User: A proline sits in a loop between two strands of my target, an SRPBCC family protein from Methanosarcinales. How does this 63-residue minibinder meet it?

Target: MPESQIEFEVKAPIESVWGLMADPEMSTHCIPGLLSCEITGPNTNLWVMEFQIGPIIKRIEMRSTTVELDPPYHGKWVGKAKGIRMSGEIDLRENTNSSTSVSYKLTLKPKSIFLLSMLSFIEEKLKRDVKQYAENVKYHVEKNI

Starting binder: DPPKRLRRSGGTVHVVVDDDESPEMNALMMKVMAISLTSSPEEFEAKALELLEETGDYAVVDD

Modelled complex:
């Protein structure tokens, strides 16, 4: 099953990092291709996003559900879209009062005929996406300190 | 205005597709992938545009 994981440091308190990652509006600035996030229930959201695979961009709607939540340390979501099952997992650990370690893991299970034929492109996408997410989170959190 | 399927950003070109699984959309995606794998970045844009114009002009699905 395609997955990618990145670990990175954010030079900010754990509460600041968690606050940004848990903010739906800031999520649209950090998650690659996420155009909007609408809260649809206590632990559910509707994501409208541009899903890039190689030279192709596909606009999708993903229903996400938070399945694990332990603020400010841990969160996990699972998502469903046409031909796609995804999950994301975030773990935070306080290094100091001004430094936080973040682990972000992204998984994607293709269910459509086209995506099943594109596993290597999906693996490349996940690797790019976790890297871009880390850069975006670090930028937005640290510029507000 | 007609849908813009060709998107250019910073010298990188992508083809935007609908969220459906029709045989026509799947064939388009496979042709775009084939062009991408066999072309330079400069060649890709020209070939992708030609493909999009041809299939748009070929909106006949029952060939």
């Amino acid at each position: 099953m395609p997955e990618s994981q990145i670990e990175f440091e954010v030079k900010a308190p754990i509460e600041s990092v968690w606050g940004l990652m848990a903010d739906p509006e800031m999520s649209t600035h950090c998650i690659p291709g996420l155009l909007s996030c609408e809260i649809t229930g206590p632990n559910t959201n509707l994501w409208v996003m541009e899903f890039q695979i190689g030279p192709i961009i596909k606009r999708i709607e993903m229903r996400s559900t938070t399945v694990e939540l332990d603020p400010p340390y841990h969160g996990k979501w699972v998502g469903k879209a046409k031909g796609i099952r995804m999950s994301g997992e975030i773990d935070l650990r306080e290094n100091t009062n001004s430094s936080t370690s973040v682990s972000y893991k992204l998984t994607l299970k293709p269910k459509s005929i086209f995506l099943l034929s594109m596993l290597s492109f999906i693996e490349e996408k996940l690797k790019r996406d976790v890297k871009q997410y880390a850069e975006n989170v670090k930028y937005h959190v640290e510029k507000n300190i | 205005d007609p849908p813009k399927r060709l998107r250019r950003s910073g010298g990188t070109v992508h083809v935007v597709v609908d969220d459906d699984e029709s045989p026509e959309m799947n064939a388009l995606m496979m042709k775009v992938m084939a062009i991408s794998l066999t072309s330079s970045p400069e060649e890709f844009e020209a070939k992708a545009l030609e493909l999009l114009e041809e299939t748009g002009d070929y909106a006949v699905v029952d060939d």

Reply: The structures and all effects on binding here are predicted by a model, not measured. That proline, target Pro55, is surrounded by binder His14, Val32, Met33, Ser36 and Phe44. Val15 and Val17, in the binder's second strand, hydrogen-bond to the target backbone around Ile57. Methionines in the binder's first helix meet target Phe114, Met118 and Phe121, while binder Asp19 and Glu21 form salt bridges with target Lys58.

User: With that design as the template, what does E21R do in the binder's loop?

Reply: The mutation is computed to be unfavorable. Glu21 pairs with target Lys58, whereas arginine rests against target Lys82. Binder Asp20 picks up a salt bridge to Lys58, but Asp19 loses contact with target Ile60. A positive charge probably suits this lysine-bearing patch poorly.

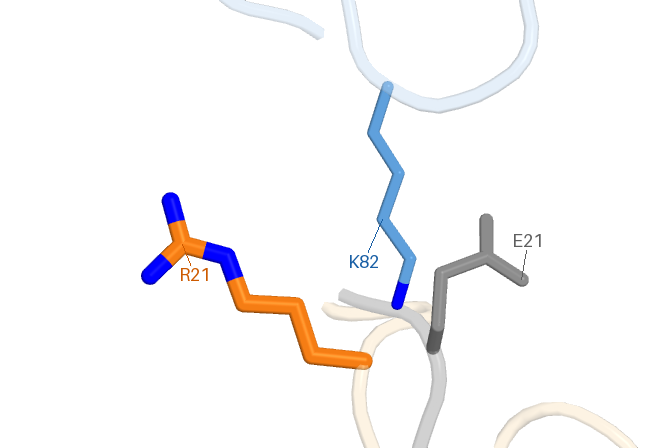
E21R beside target Lys82, with the old binder laid onto the new pose, the old side chain gray, the new one orange and the target blue. The close-ups each come from a single predicted structure, whose polar contacts are dashed; the text follows the consensus of the predictions, so the two can differ.

User: What about V15S, in the second strand?

Reply: This candidate is far less likely to bind, by the model. Val15 makes backbone hydrogen bonds with target Pro55 and Ile57, and with serine the binder cannot be placed reliably. Serine has the same backbone groups, so valine's strand preference and nonpolar bulk may be what is missed.

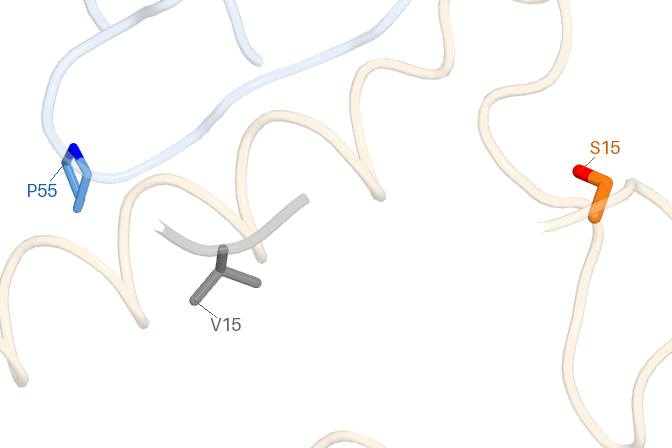
V15S laid onto the earlier design's pose, with target Pro55.

User: And M29F, in the first helix?

Reply: It is computed to be unfavorable. The ring keeps methionine's contacts with target Ile56 and Phe114 and adds Met118, but binder Met33 loses Ile56 and Phe114. The rigid ring may gain ground at its neighbor's expense.

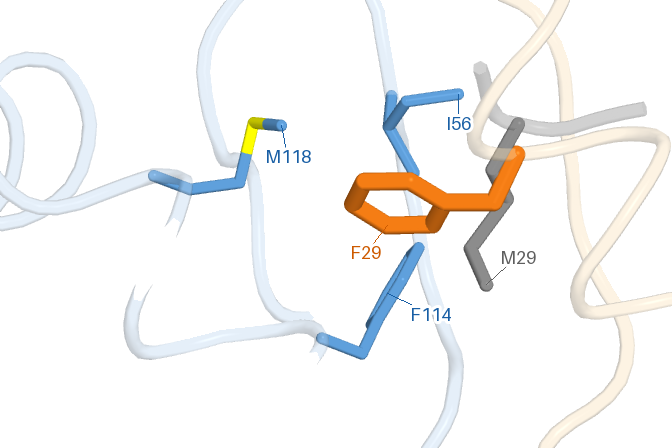
M29F with target Ile56, Phe114 and Met118.

User: How does L37M fare, further along that helix?

Reply: The model finds it neutral. Leu37 only grazes target Phe121, and methionine finds no lasting partner, so little interface is at stake.

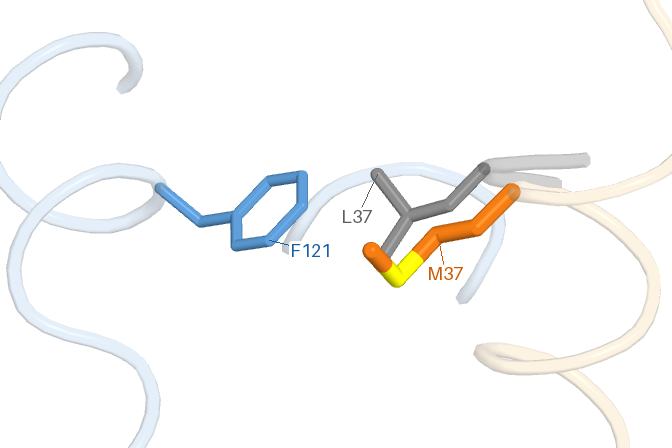
L37M with target Phe121.

User: And L37I?

Reply: Predicted binding is about the same. The branched isoleucine settles against target Phe121 more fully than leucine, but the contact brings no clear benefit, and the template keeps Leu37.

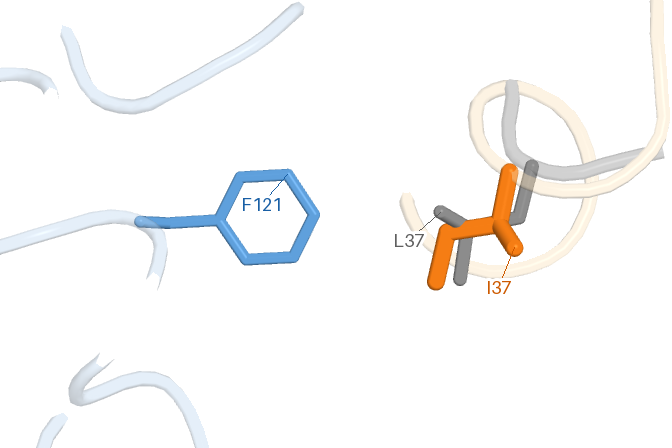
L37I with target Phe121.

User: Back in the loop, what does E21K do?

Reply: It is computed to be strongly unfavorable. The salt bridge to target Lys58 disappears, and the new lysine lies against target Lys82, which loses its hydrogen bond with binder Asp19. Charge repulsion is a plausible cause, though the contacts do not explain why lysine fares worse than arginine.

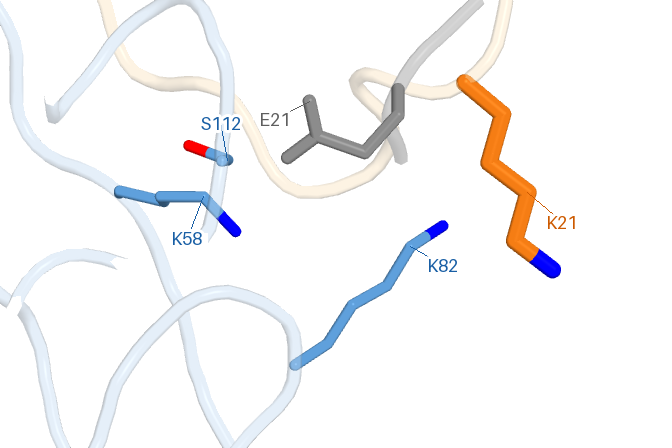
E21K with target Lys58, Lys82 and Ser112.

User: What happens with M30Q, in the first helix?

Reply: The candidate is about as likely to bind as the template, by the model. Met30 lies against target Phe114 and Met118, while the polar glutamine only brushes Phe114. New hydrogen bonds from binder Asp18 and Asp19 to target Lys58 and Glu61 may offset the loss.

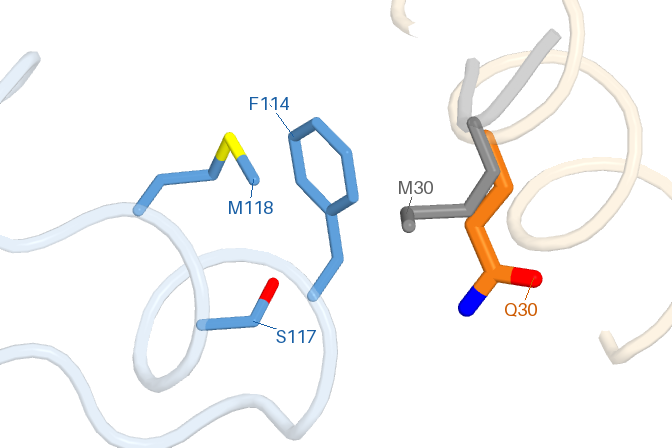
M30Q with target Phe114, Ser117 and Met118.

User: What about E21Q?

Reply: By the model, binding becomes less likely. Glutamine is about the size of glutamate but uncharged, and it trades the salt bridge for glancing contacts around target Lys58 and Lys82. Together with the arginine and lysine results, this suggests that the negative charge itself matters in this template.

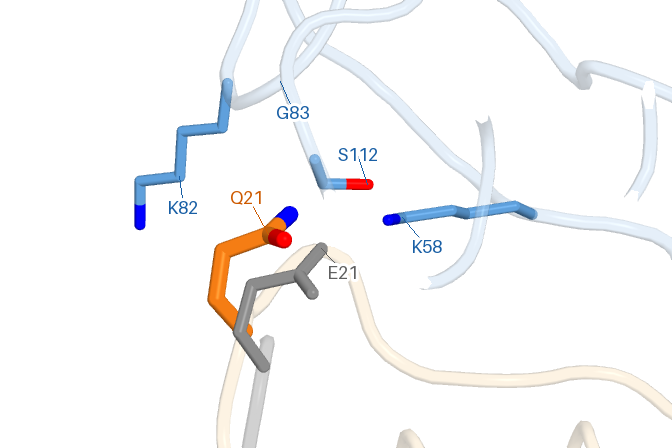
E21Q with target Lys58, Lys82, Gly83 and Ser112.

User: And H14S, in the second strand?

Reply: The computed effect is neutral. His14 hydrogen-bonds to target Gln52 and touches Pro55 and Ile57, while the small serine keeps only Ile57. The histidine's additional contacts appear dispensable.

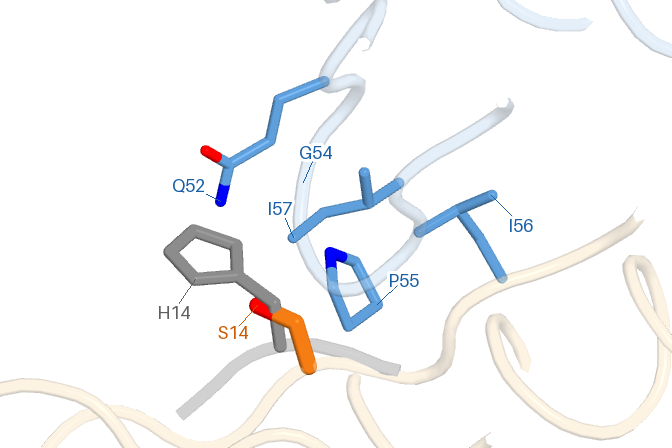
H14S with target Gln52 and Gly54 through Ile57.

User: How does M30F fare?

Reply: This mutation is computed to be favorable. Phenylalanine keeps methionine's contacts with target Phe114 and Met118 and extends to Ile113 and Ser117. A broad aromatic ring probably covers this largely nonpolar helix face better, and it costs its neighbors no contacts. The candidate becomes the template.

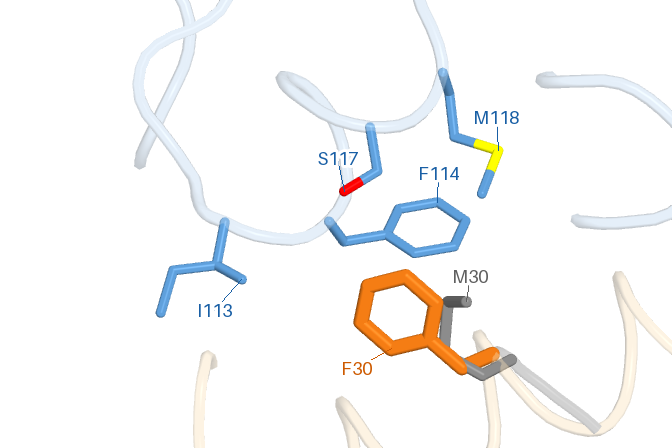
M30F with target Ile113, Phe114, Ser117 and Met118.

User: On that template, what does F44D do in the second helix?

Reply: The model makes it much less likely to bind. Phe44 rests against target Pro55, whereas aspartate holds no stable contact, and binder Val17 also loses target Ile56. A charge likely spoils the nonpolar surroundings of the proline, and it may disturb the binder's own core.

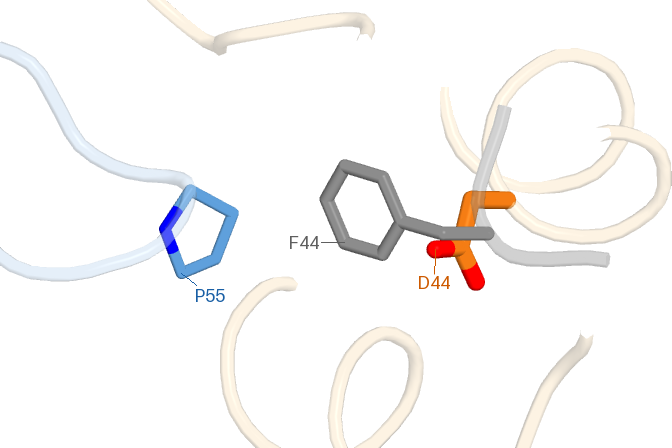
F44D with target Pro55.

User: What about D18S, just after the second strand?

Reply: It is more likely to bind, by the model. Asp18 only skims target Lys58, and serine lightly touches Lys58 and Arg59. The larger changes are nearby: binder Asp19 gains a backbone hydrogen bond with Arg59 and Val16 meets target Ile57, although Val17 loses Ile56. Serine may let the strand pairing run further. D18S joins M30F in the template.

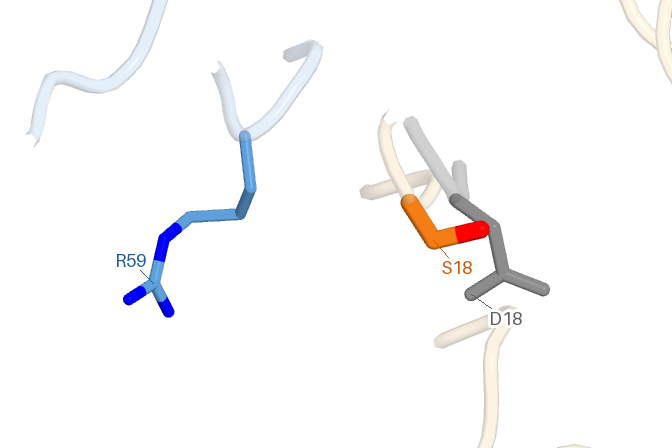
D18S with target Arg59.

User: And M33W, in the first helix?

Reply: That is computed to be highly unfavorable. Met33 fits among target Pro55, Ile56, Phe114, Met118 and Phe121. Tryptophan reaches Ile53 but gives up Ile56, and binder Phe30 loses Met118. The bulky indole seems to fit this pocket poorly.

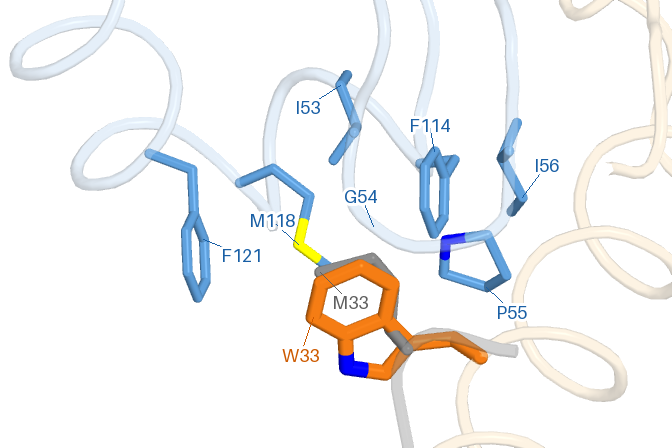
M33W with target Ile53 through Ile56, Phe114, Met118 and Phe121.

User: What does V16W do in the second strand?

Reply: Predicted binding hardly moves. Tryptophan keeps valine's contact with target Ile57, lies along Arg59 and hydrogen-bonds to Glu50. Binder Asp19, however, loses its backbone bond to Arg59 and comes near the like-charged target Glu61, so gains and losses may cancel.

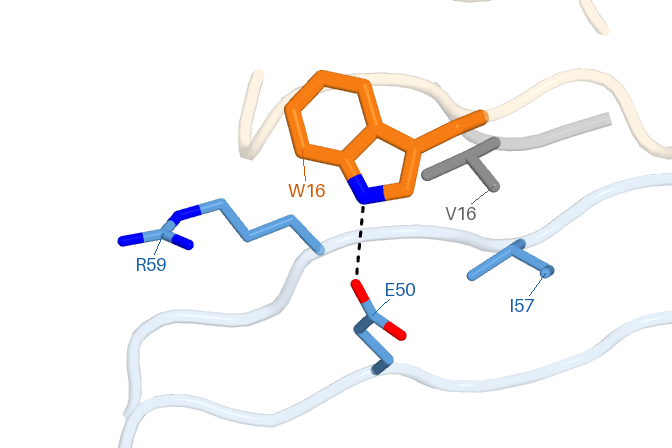
V16W with target Glu50, Ile57 and Arg59.

User: How about H14Y?

Reply: It comes out neutral in the model. Tyrosine touches target Gln52, Pro55 and Ile57 as histidine does, but without the hydrogen bond to Gln52. As with serine, that bond seems to matter little.

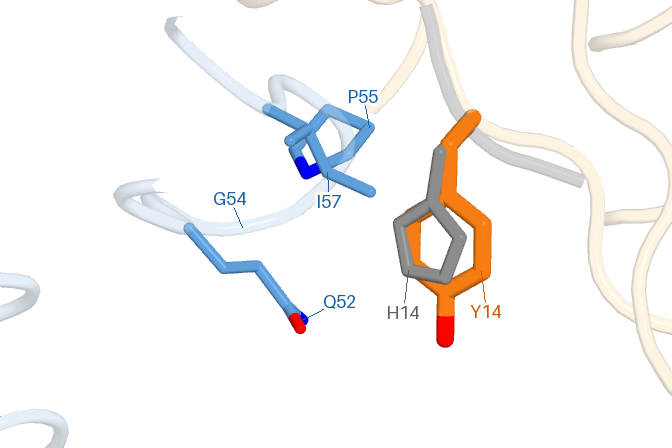
H14Y with target Gln52, Gly54, Pro55 and Ile57.

User: And D20E, in the loop?

Reply: No real change is computed. Both acids make only fleeting contact with target Lys58, so the mutation keeps the charge and lengthens a side chain that is scarcely engaged.

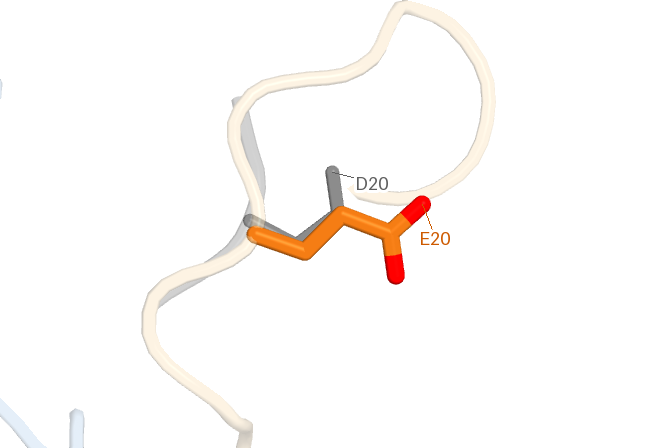
D20E, with no target residue close enough to be drawn.

User: What happens with V32F, in the first helix?

Reply: Binding is about as likely as before, by the model. Valine touches target Pro55 and Ile56, while phenylalanine keeps only Ile56, which binder Met33 loses. New hydrogen bonds, including one from binder Glu21 to target Ser112, may compensate.

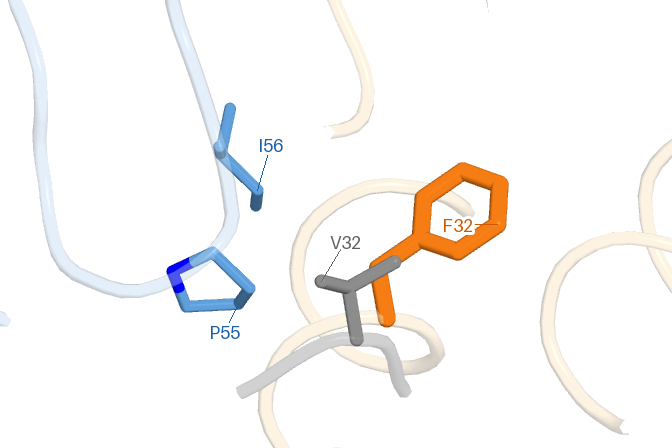
V32F with target Pro55 and Ile56.

User: What about L37H?

Reply: The prediction is essentially unchanged. Histidine gives up leucine's faint contact with target Phe121 and finds no steady replacement. Like methionine and isoleucine, it points to a tolerant position on the rim.

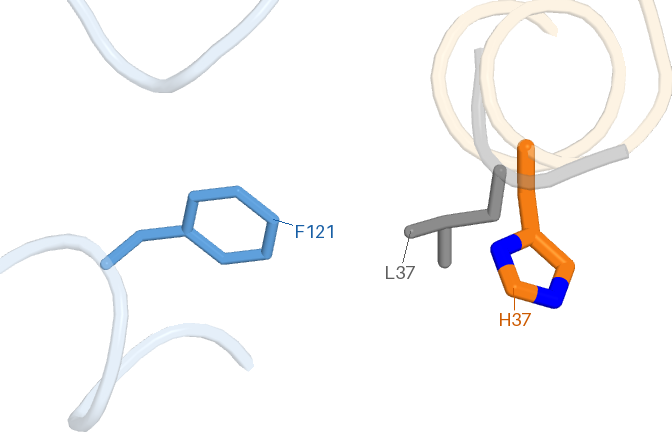
L37H with target Phe121.

User: And M33L?

Reply: This candidate is computed to be unfavorable. Leucine retains target Pro55, Met118 and Phe121 but loses Ile56 and Phe114, and binder Phe30 again loses Met118. Since both a shorter and a bulkier side chain fall behind, methionine's slender, flexible reach is probably what suits the pocket.

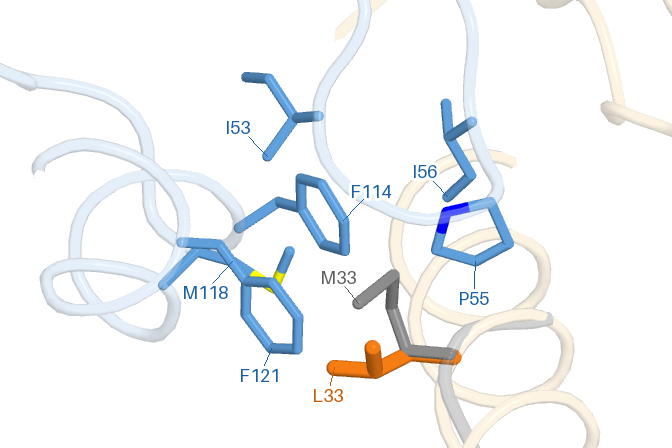
M33L with target Ile53, Pro55, Ile56, Phe114, Met118 and Phe121.

User: Which design is best overall?

Reply: It is D18S/M30F, which by the model is far more likely to bind than the starting design.

Final binder: DPPKRLRRSGGTVHVVVSDDESPEMNALMFKVMAISLTSSPEEFEAKALELLEETGDYAVVDD

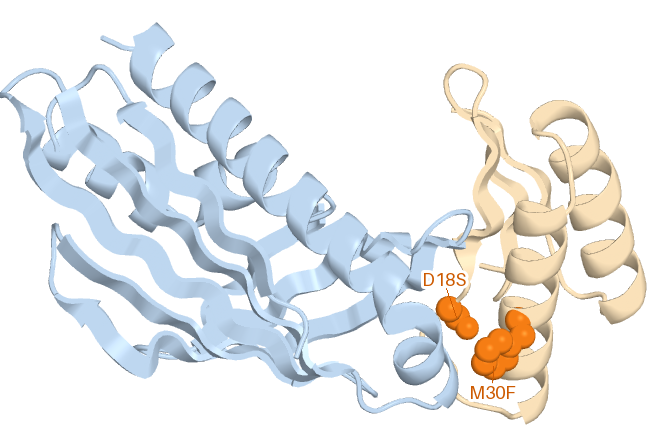
The whole final complex, with the target pale blue, the binder pale orange and the D18S/M30F side chains as orange spheres.

User: So what does this target want from a binder?

Reply: The predictions favor a strand that pairs with the target's backbone, beside a nonpolar surface of the right shape. Binder Val15, Val17 and Asp19 carry the pairing along target Pro55, Ile57 and Arg59. Valine is strongly preferred to serine at position 15, while serine is preferred to aspartate at 18.

On the binder's helices, the model favors flexible methionines at 29 and 33, an aromatic ring at 30 against the target helix around Phe114, and Phe44 beside target Pro55. It also favors an acid at binder position 21, near target Lys58, although that evidence comes from the starting template and the salt bridge is not among the final design's contacts.

Binder positions 14, 16, 20, 32 and 37 tolerate the mutations tried without predicted gain, even where contacts are added. The changes to avoid, by these predictions, are removing or reversing the charge at 21, putting serine at 15 or an acid at 44, and replacing the methionines with a ring at 29 or with a bulkier or shorter side chain at 33.